Interviewer: The target is the Halobacterial output domain-containing protein from Natrarchaeobaculum sulfurireducens: MVRTDHCCPPENTQVEFQTERKRSESMVQAIVRALSTTKGVPVTELDSLYESINTEAVNSLFGHAETRHTAICLEFTHQDHTVTVTQSGAIYVRSSDDEYG

The starting nanobody, numbered sequentially along its chain, is: QVQLVESGGGLVQAGGSLRLSCAASGFTFKPIMERWYRQAPGKEREWVAAINIESGSTYYADSVKGRFTISRDNAKNTVYLQMNSLKPEDTAVYYCNVATLMSSSVTLYYWGQGTQVTVSA

The predicted pose of the binder on its target:
Amino acid sequence: MVRTDHCCPPENTQVEFQTERKRSESMVQAIVRALSTTKGVPVTELDSLYESINTEAVNSLFGHAETRHTAICLEFTHQDHTVTVTQSGAIYVRSSDDEYG
Amino acid sequence: QVQLVESGGGLVQAGGSLRLSCAASGFTFKPIMERWYRQAPGKEREWVAAINIESGSTYYADSVKGRFTISRDNAKNTVYLQMNSLKPEDTAVYYCNVATLMSSSVTLYYWGQGTQVTVSA
């Protein structure tokens, strides 16, 4: 049995939105779609994300060729949301706690 | 190509000790933290211990403080978890985790395949 949730947030993290990368999308495209859906904005308003993410590196990490020795998870914060992406293609979006002082 | 290889798991009686190793290589991005997690059957994965690579500071979950020690050999890029006074409730698959900075706001985590630790009464 293969477990694909190793990179899920490890504890009682409240997830606002969950999706999966579509076969027709790159991983960066899937991330942008998830943030667009969660924030309620068009994908064109997320251009600053492309500047803050190394798109080539992200896409190559989650490309067709899988990592055979290591499960990979990307985690980052964009504005007030934290995004977690697993190697299986699951994408989790949650509110960031950084606003609490 | 990044590789994380855990070893040192096995079967041990309560009160015994094991030393886990996590050998790491091939990082493109700067490693900043190395951590151990564990997951028992039917339970959520939980954090166990962490070490800051630059400062050497160590951190432990309350359930393992005083019994487990995390350390790192920088020359070998290897992290160790010394587990003493083991209890049946420590039975789990133990995972090595490395956090790297892809940028100042983006963290990329790598997970090993895990090593089984079984503590018999």

Designer: Every structure and binding effect here is computed, not measured.

Interviewer: The first design makes V106L and Y109M in the binder's CDR3. V106 touches target L74 and F76; Y109 packs against and hydrogen-bonds with target C73 and E75. Would it improve on the start?

Designer: No, a predicted setback, with no reliable pose. Leucine may crowd its site, or methionine may miss tyrosine's contacts.

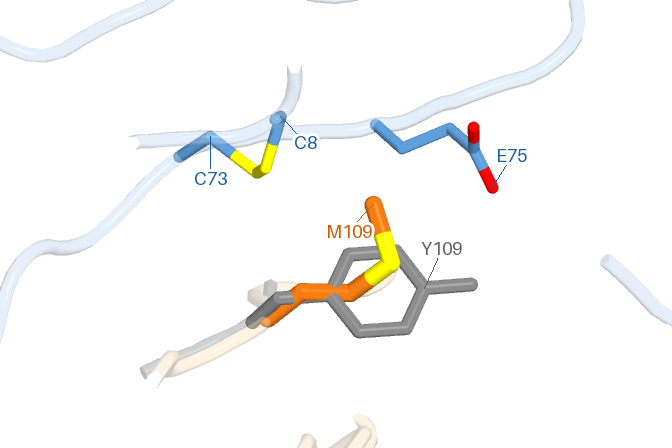
Close-up of Y109M near target C8, C73 and E75, with the old side chain gray, the new orange and target residues blue. These views use one predicted model apiece and draw its polar contacts as dashes; the text follows the consensus of the predictions, so the two can differ.

Interviewer: Does V106L with Y109E, replacing the same residues, improve binding?

Designer: No, a predicted regression, again without a dependable pose. Glutamate could repel target E75, though V106L is common to both setbacks.

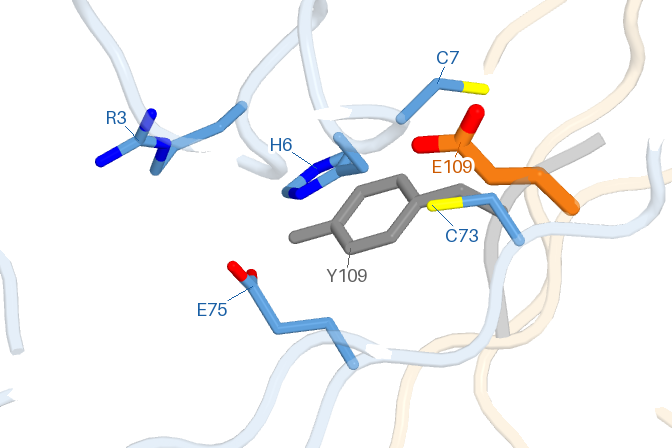
Close-up of Y109E near target R3, H6, C7, C73 and E75.

Interviewer: Binder Y110 rests on target T70 and I72. Are Y109N and Y110L tolerated together?

Designer: Yes, with predicted affinity about unchanged, so the start remains the running best. N109 keeps the backbone bond to target C73, and L110 still touches target I72. Neither aromatic ring seems essential.

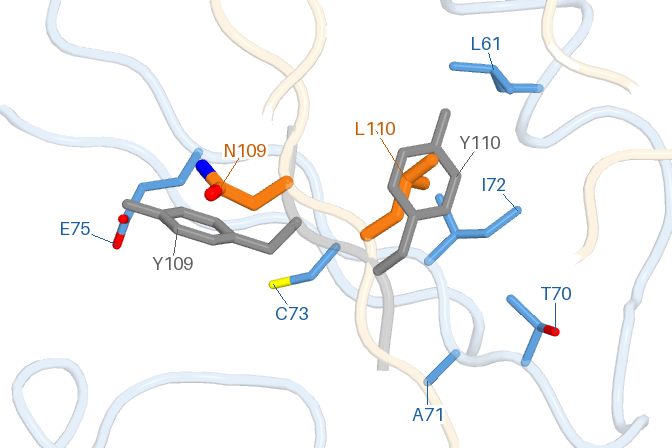
Close-up of Y109N and Y110L near target L61, T70, A71, I72, C73 and E75.

Interviewer: Binder M33, in CDR1, has no steady contact, while S105 in CDR3 grazes target F76 and T77. Is M33N with S105G favourable or unfavourable?

Designer: Favourable in the prediction, and both carry forward. The pose shifts, and binder W111 gains a hydrogen bond to target H6's backbone. The new residues hardly touch the target; glycine's flexibility may help, but neither substitution is isolated.

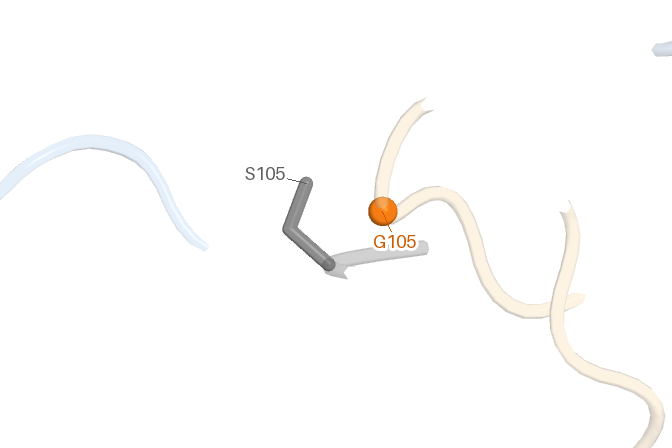
Close-up of S105G, with no target residue near enough to draw.

Interviewer: Binder F29, in CDR1, touches target E56, and T107 packs and pairs backbones with target E75. What do F29Y and T107Y do?

Designer: They impair predicted binding, and no convincing pose emerges. Either the added hydroxyl at 29 or the bulk at 107 could be responsible.

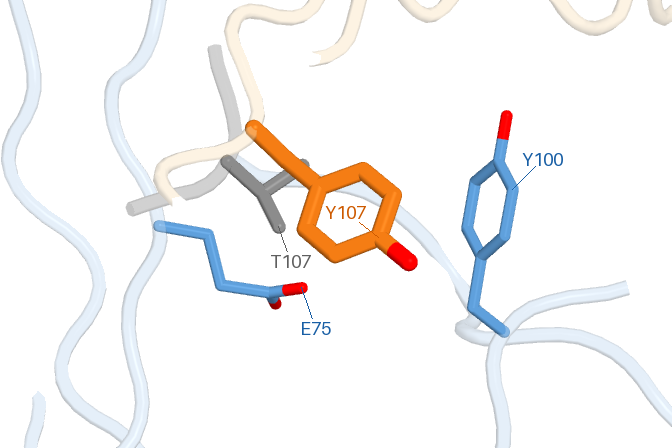
Close-up of T107Y near target E75 and Y100.

Interviewer: Is Y110S, replacing the ring on target T70 and I72, an upgrade?

Designer: No, a large predicted downgrade, with the pose uncertain. Since leucine is tolerated in an earlier design, serine is probably too small and polar to cover target I72.

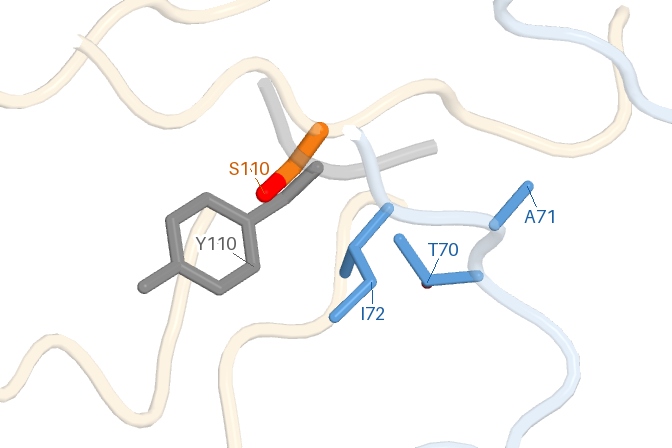
Close-up of Y110S near target T70, A71 and I72.

Interviewer: Binder M102, in CDR3, leans on target A57. Would M102S beat the running best?

Designer: No, a predicted setback, without a trustworthy pose. That helical face of the target likely needs a longer, hydrophobic partner.

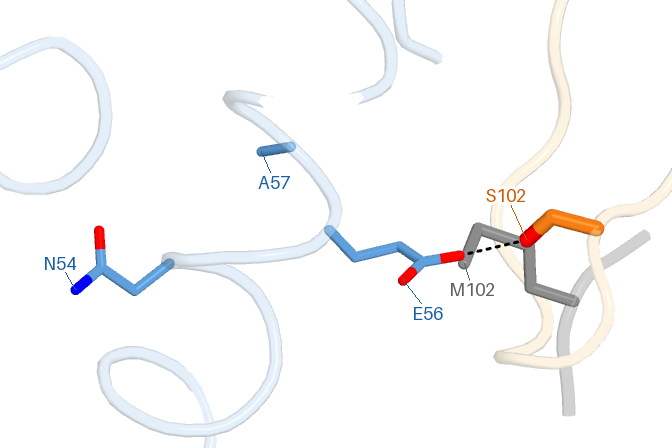
Close-up of M102S near target N54, E56 and A57.

Interviewer: Binder S55, in CDR2, lacks steady contacts, and S104 in CDR3 brushes target S52 and N54. Does S55G with S104K improve binding?

Designer: Yes, a predicted improvement, and the new running best. The pose moves: binder V106 regains target F76, and binder W47 and Y59 meet the target's N-terminus, while binder R45 and Y95 leave target H6. G55 has no steady contact and K104 only skims target S52, so their contacts don't explain the gain.

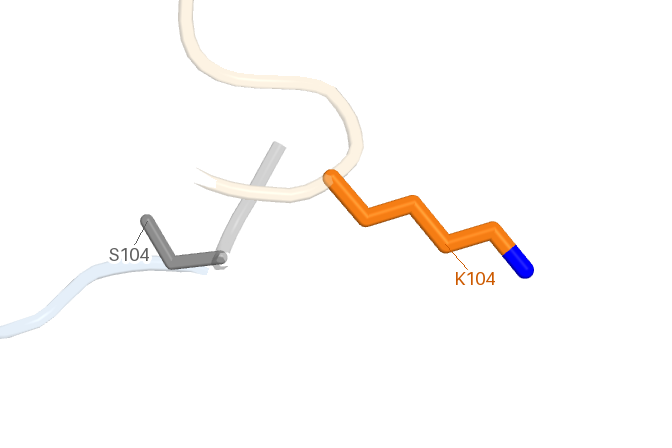
Close-up of S104K, with the old binder laid onto the new pose and no target residue near enough to draw.

Interviewer: Binder E54, in CDR2, makes no lasting contact. Is E54D tolerated?

Designer: Yes, with predicted affinity essentially unchanged, and it isn't kept. Aspartate preserves the charge and also stays clear of the target.

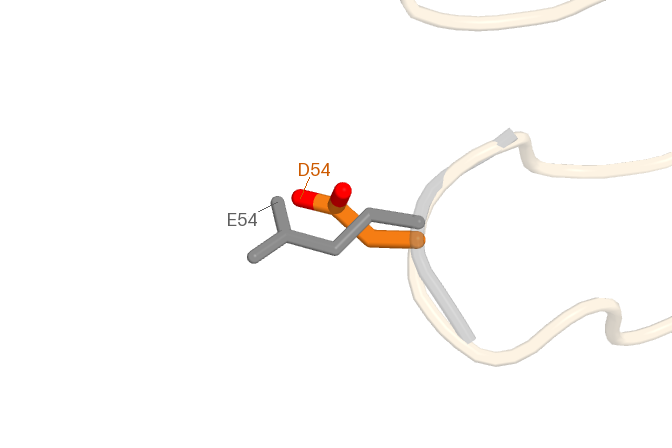
Close-up of E54D, with no target residue near enough to draw.

Interviewer: Binder T107 pairs backbones with target E75. Is T107Y alone favourable or unfavourable?

Designer: Neither; it looks neutral in the prediction, so threonine stays. The backbone bond survives, as it needs no particular side chain. That casts suspicion on F29Y earlier, although the pose has since changed.

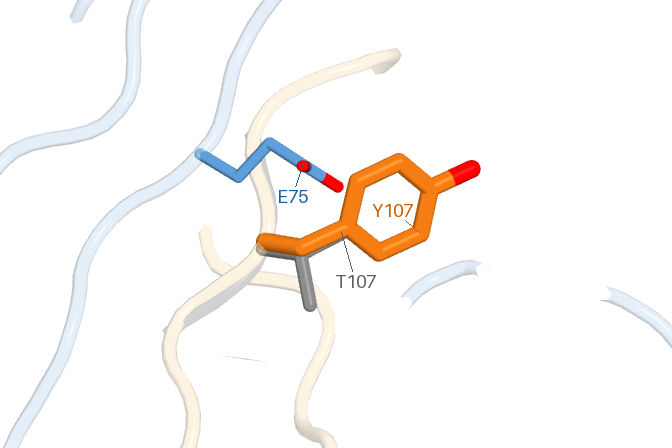
Close-up of T107Y near target E75.

Interviewer: Binder Y109 now touches target C7, C73 and E75, and Y110 still covers target T70 and I72. What does Y109M with Y110S do?

Designer: It severely impairs predicted binding, leaving no reliable pose. Y110S does similar harm alone, so it could account for this.

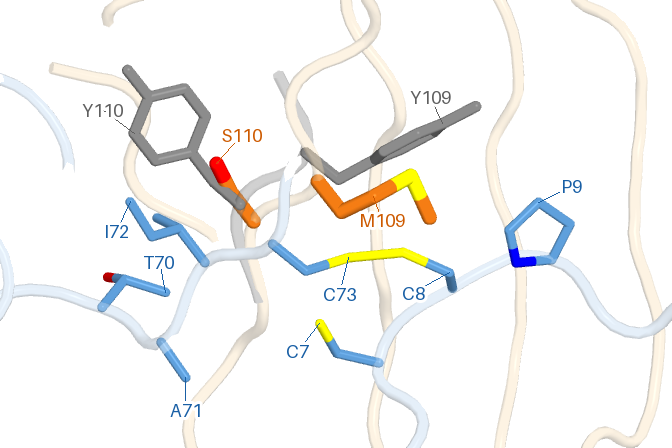
Close-up of Y109M and Y110S near target C7, C8, P9, T70, A71, I72 and C73.

Interviewer: Binder T107 and Y109 bond to the backbone of target E75 and C73. Is T107N with Y109A an upgrade?

Designer: No, a steep predicted downgrade, with no dependable pose. Alanine gives up tyrosine's packing, and asparagine favors strands less than threonine does; together they may loosen the pairing.

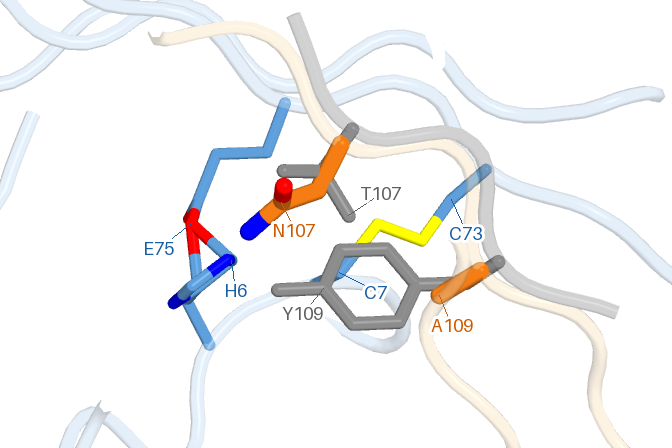
Close-up of Y109A and T107N near target H6, C7, C73 and E75.

Interviewer: Binder V106 sits against target L74 and F76. Would V106A improve on the running best?

Designer: Yes, a large predicted improvement, and it carries forward. A106 packs against target I53 and F76, binder M102 moves from target A57 to I53, and binder G105 gains a backbone bond with target T77. The smaller side chain probably lets the loop settle closer and extend the strand pairing, which also fits the V106L setbacks.

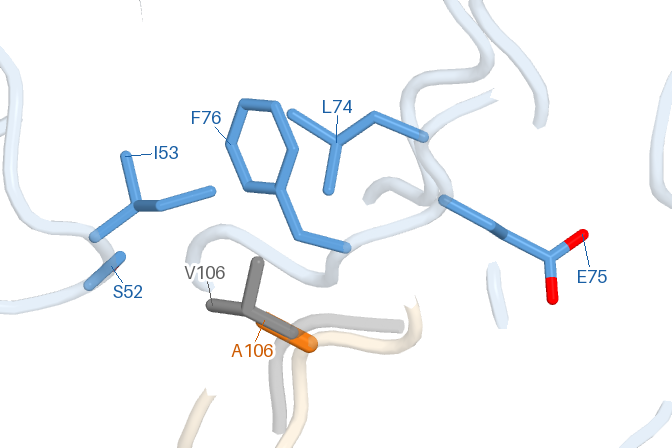
Close-up of V106A near target S52, I53, L74, E75 and F76.

Interviewer: Binder G105 makes that bond, and L108 nestles among target L61, I72 and L74. Does G105P with L108V improve binding?

Designer: No, a major predicted regression. P105 touches target T77 but loses the bond, plausibly because proline has no backbone NH. The shorter V108 retains only target L61. Either loss could matter.

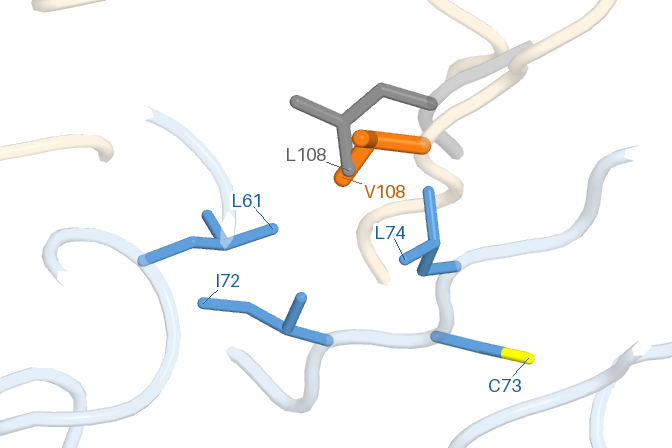
Close-up of L108V near target L61, I72, C73 and L74.

Interviewer: Binder R35, in CDR1, forms a salt bridge with target D5, and Y110 packs on target T70 and I72. Is R35V with Y110P tolerated?

Designer: No, predicted affinity falls sharply and the pose is unresolved. Valine cannot form the bridge, and proline likely distorts the strand; their shares are unknown.

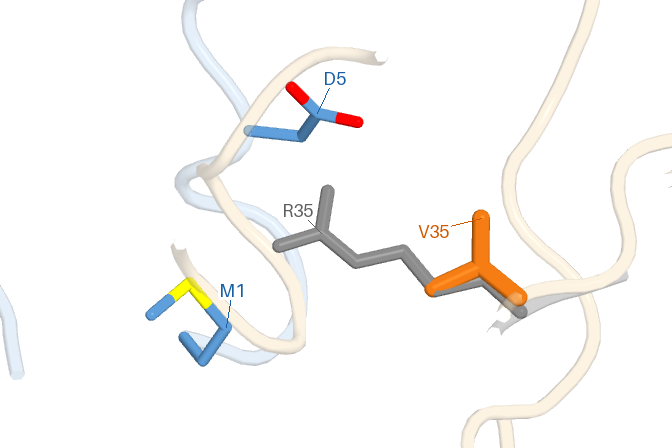
Close-up of R35V near target M1 and D5, with the variant laid onto the earlier design's pose.

Interviewer: Binder L101, in CDR3, has no steady contact, while T107 bonds to target E75's backbone. Is L101R with T107R favourable or unfavourable?

Designer: Unfavourable, as modelled. R107 keeps the backbone bond, but neither arginine gains a salt bridge, and binder L108 loses target I72. The loop may be disturbed, though the contacts explain little.

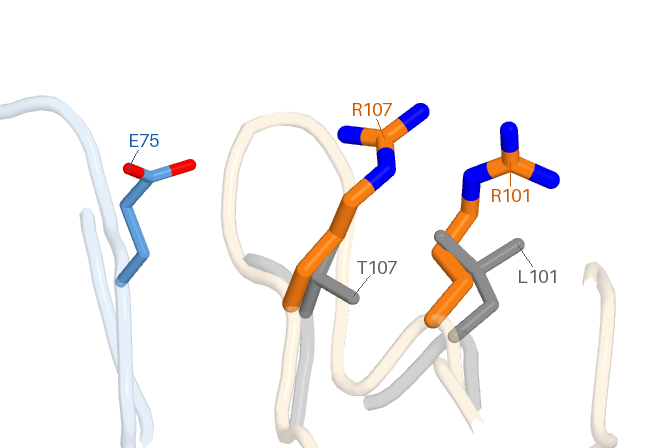
Close-up of T107R and L101R near target E75.

Interviewer: Binder R35 pairs with target D5, and A106 touches target I53 and F76. What does R35K with A106G do?

Designer: It impairs predicted binding. Lysine keeps the charge but not the bridge, and glycine only grazes the target. The pose shifts, and binder G105 loses its bond to target T77. Both arginine's reach and alanine's methyl may matter.

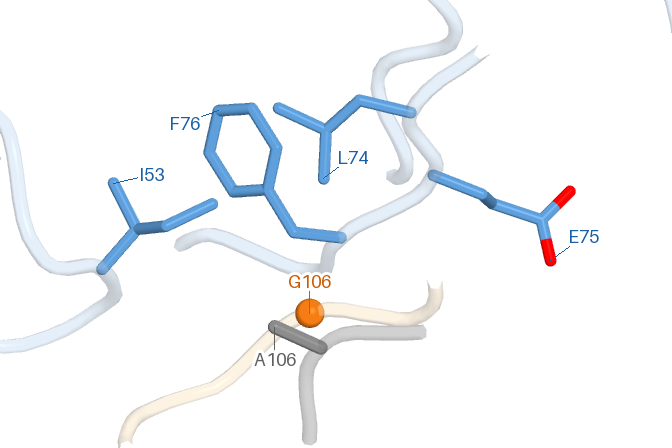
Close-up of A106G near target I53, L74, E75 and F76.

Interviewer: Which design is best overall?

Designer: The one combining M33N, S55G, S104K, S105G and V106A, predicted to bind far better than the start, with a confidently modelled interface: QVQLVESGGGLVQAGGSLRLSCAASGFTFKPINERWYRQAPGKEREWVAAINIEGGSTYYADSVKGRFTISRDNAKNTVYLQMNSLKPEDTAVYYCNVATLMSKGATLYYWGQGTQVTVSA

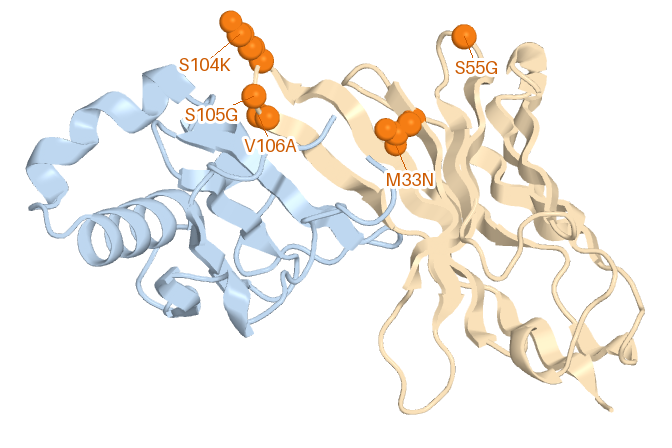
The whole final complex, with the target pale blue, the binder pale orange and side chains that differ from the start as orange spheres.

Interviewer: What does this target want from a binder?

Designer: The predictions favor a strand laid alongside the target's own, with binder G105, T107, Y109 and W111 pairing backbones with target T77, E75, C73 and A71. Between them, they favor hydrophobic side chains of the right size: alanine at 106 against target I53 and F76, leucine at 108 against target L61, I72 and L74, and a bulky residue at 110 over target I72. Binder M102 covers target I53 and L61, and binder R35 pairs with target D5, though its contribution is never isolated.

Binder positions 107 and 109 allow some variation. The predictions disfavor serine at 102 or 110 and, less certainly because other substitutions accompany them, proline in the strand, leucine or glycine at 106, and shorter side chains at 35 or 108.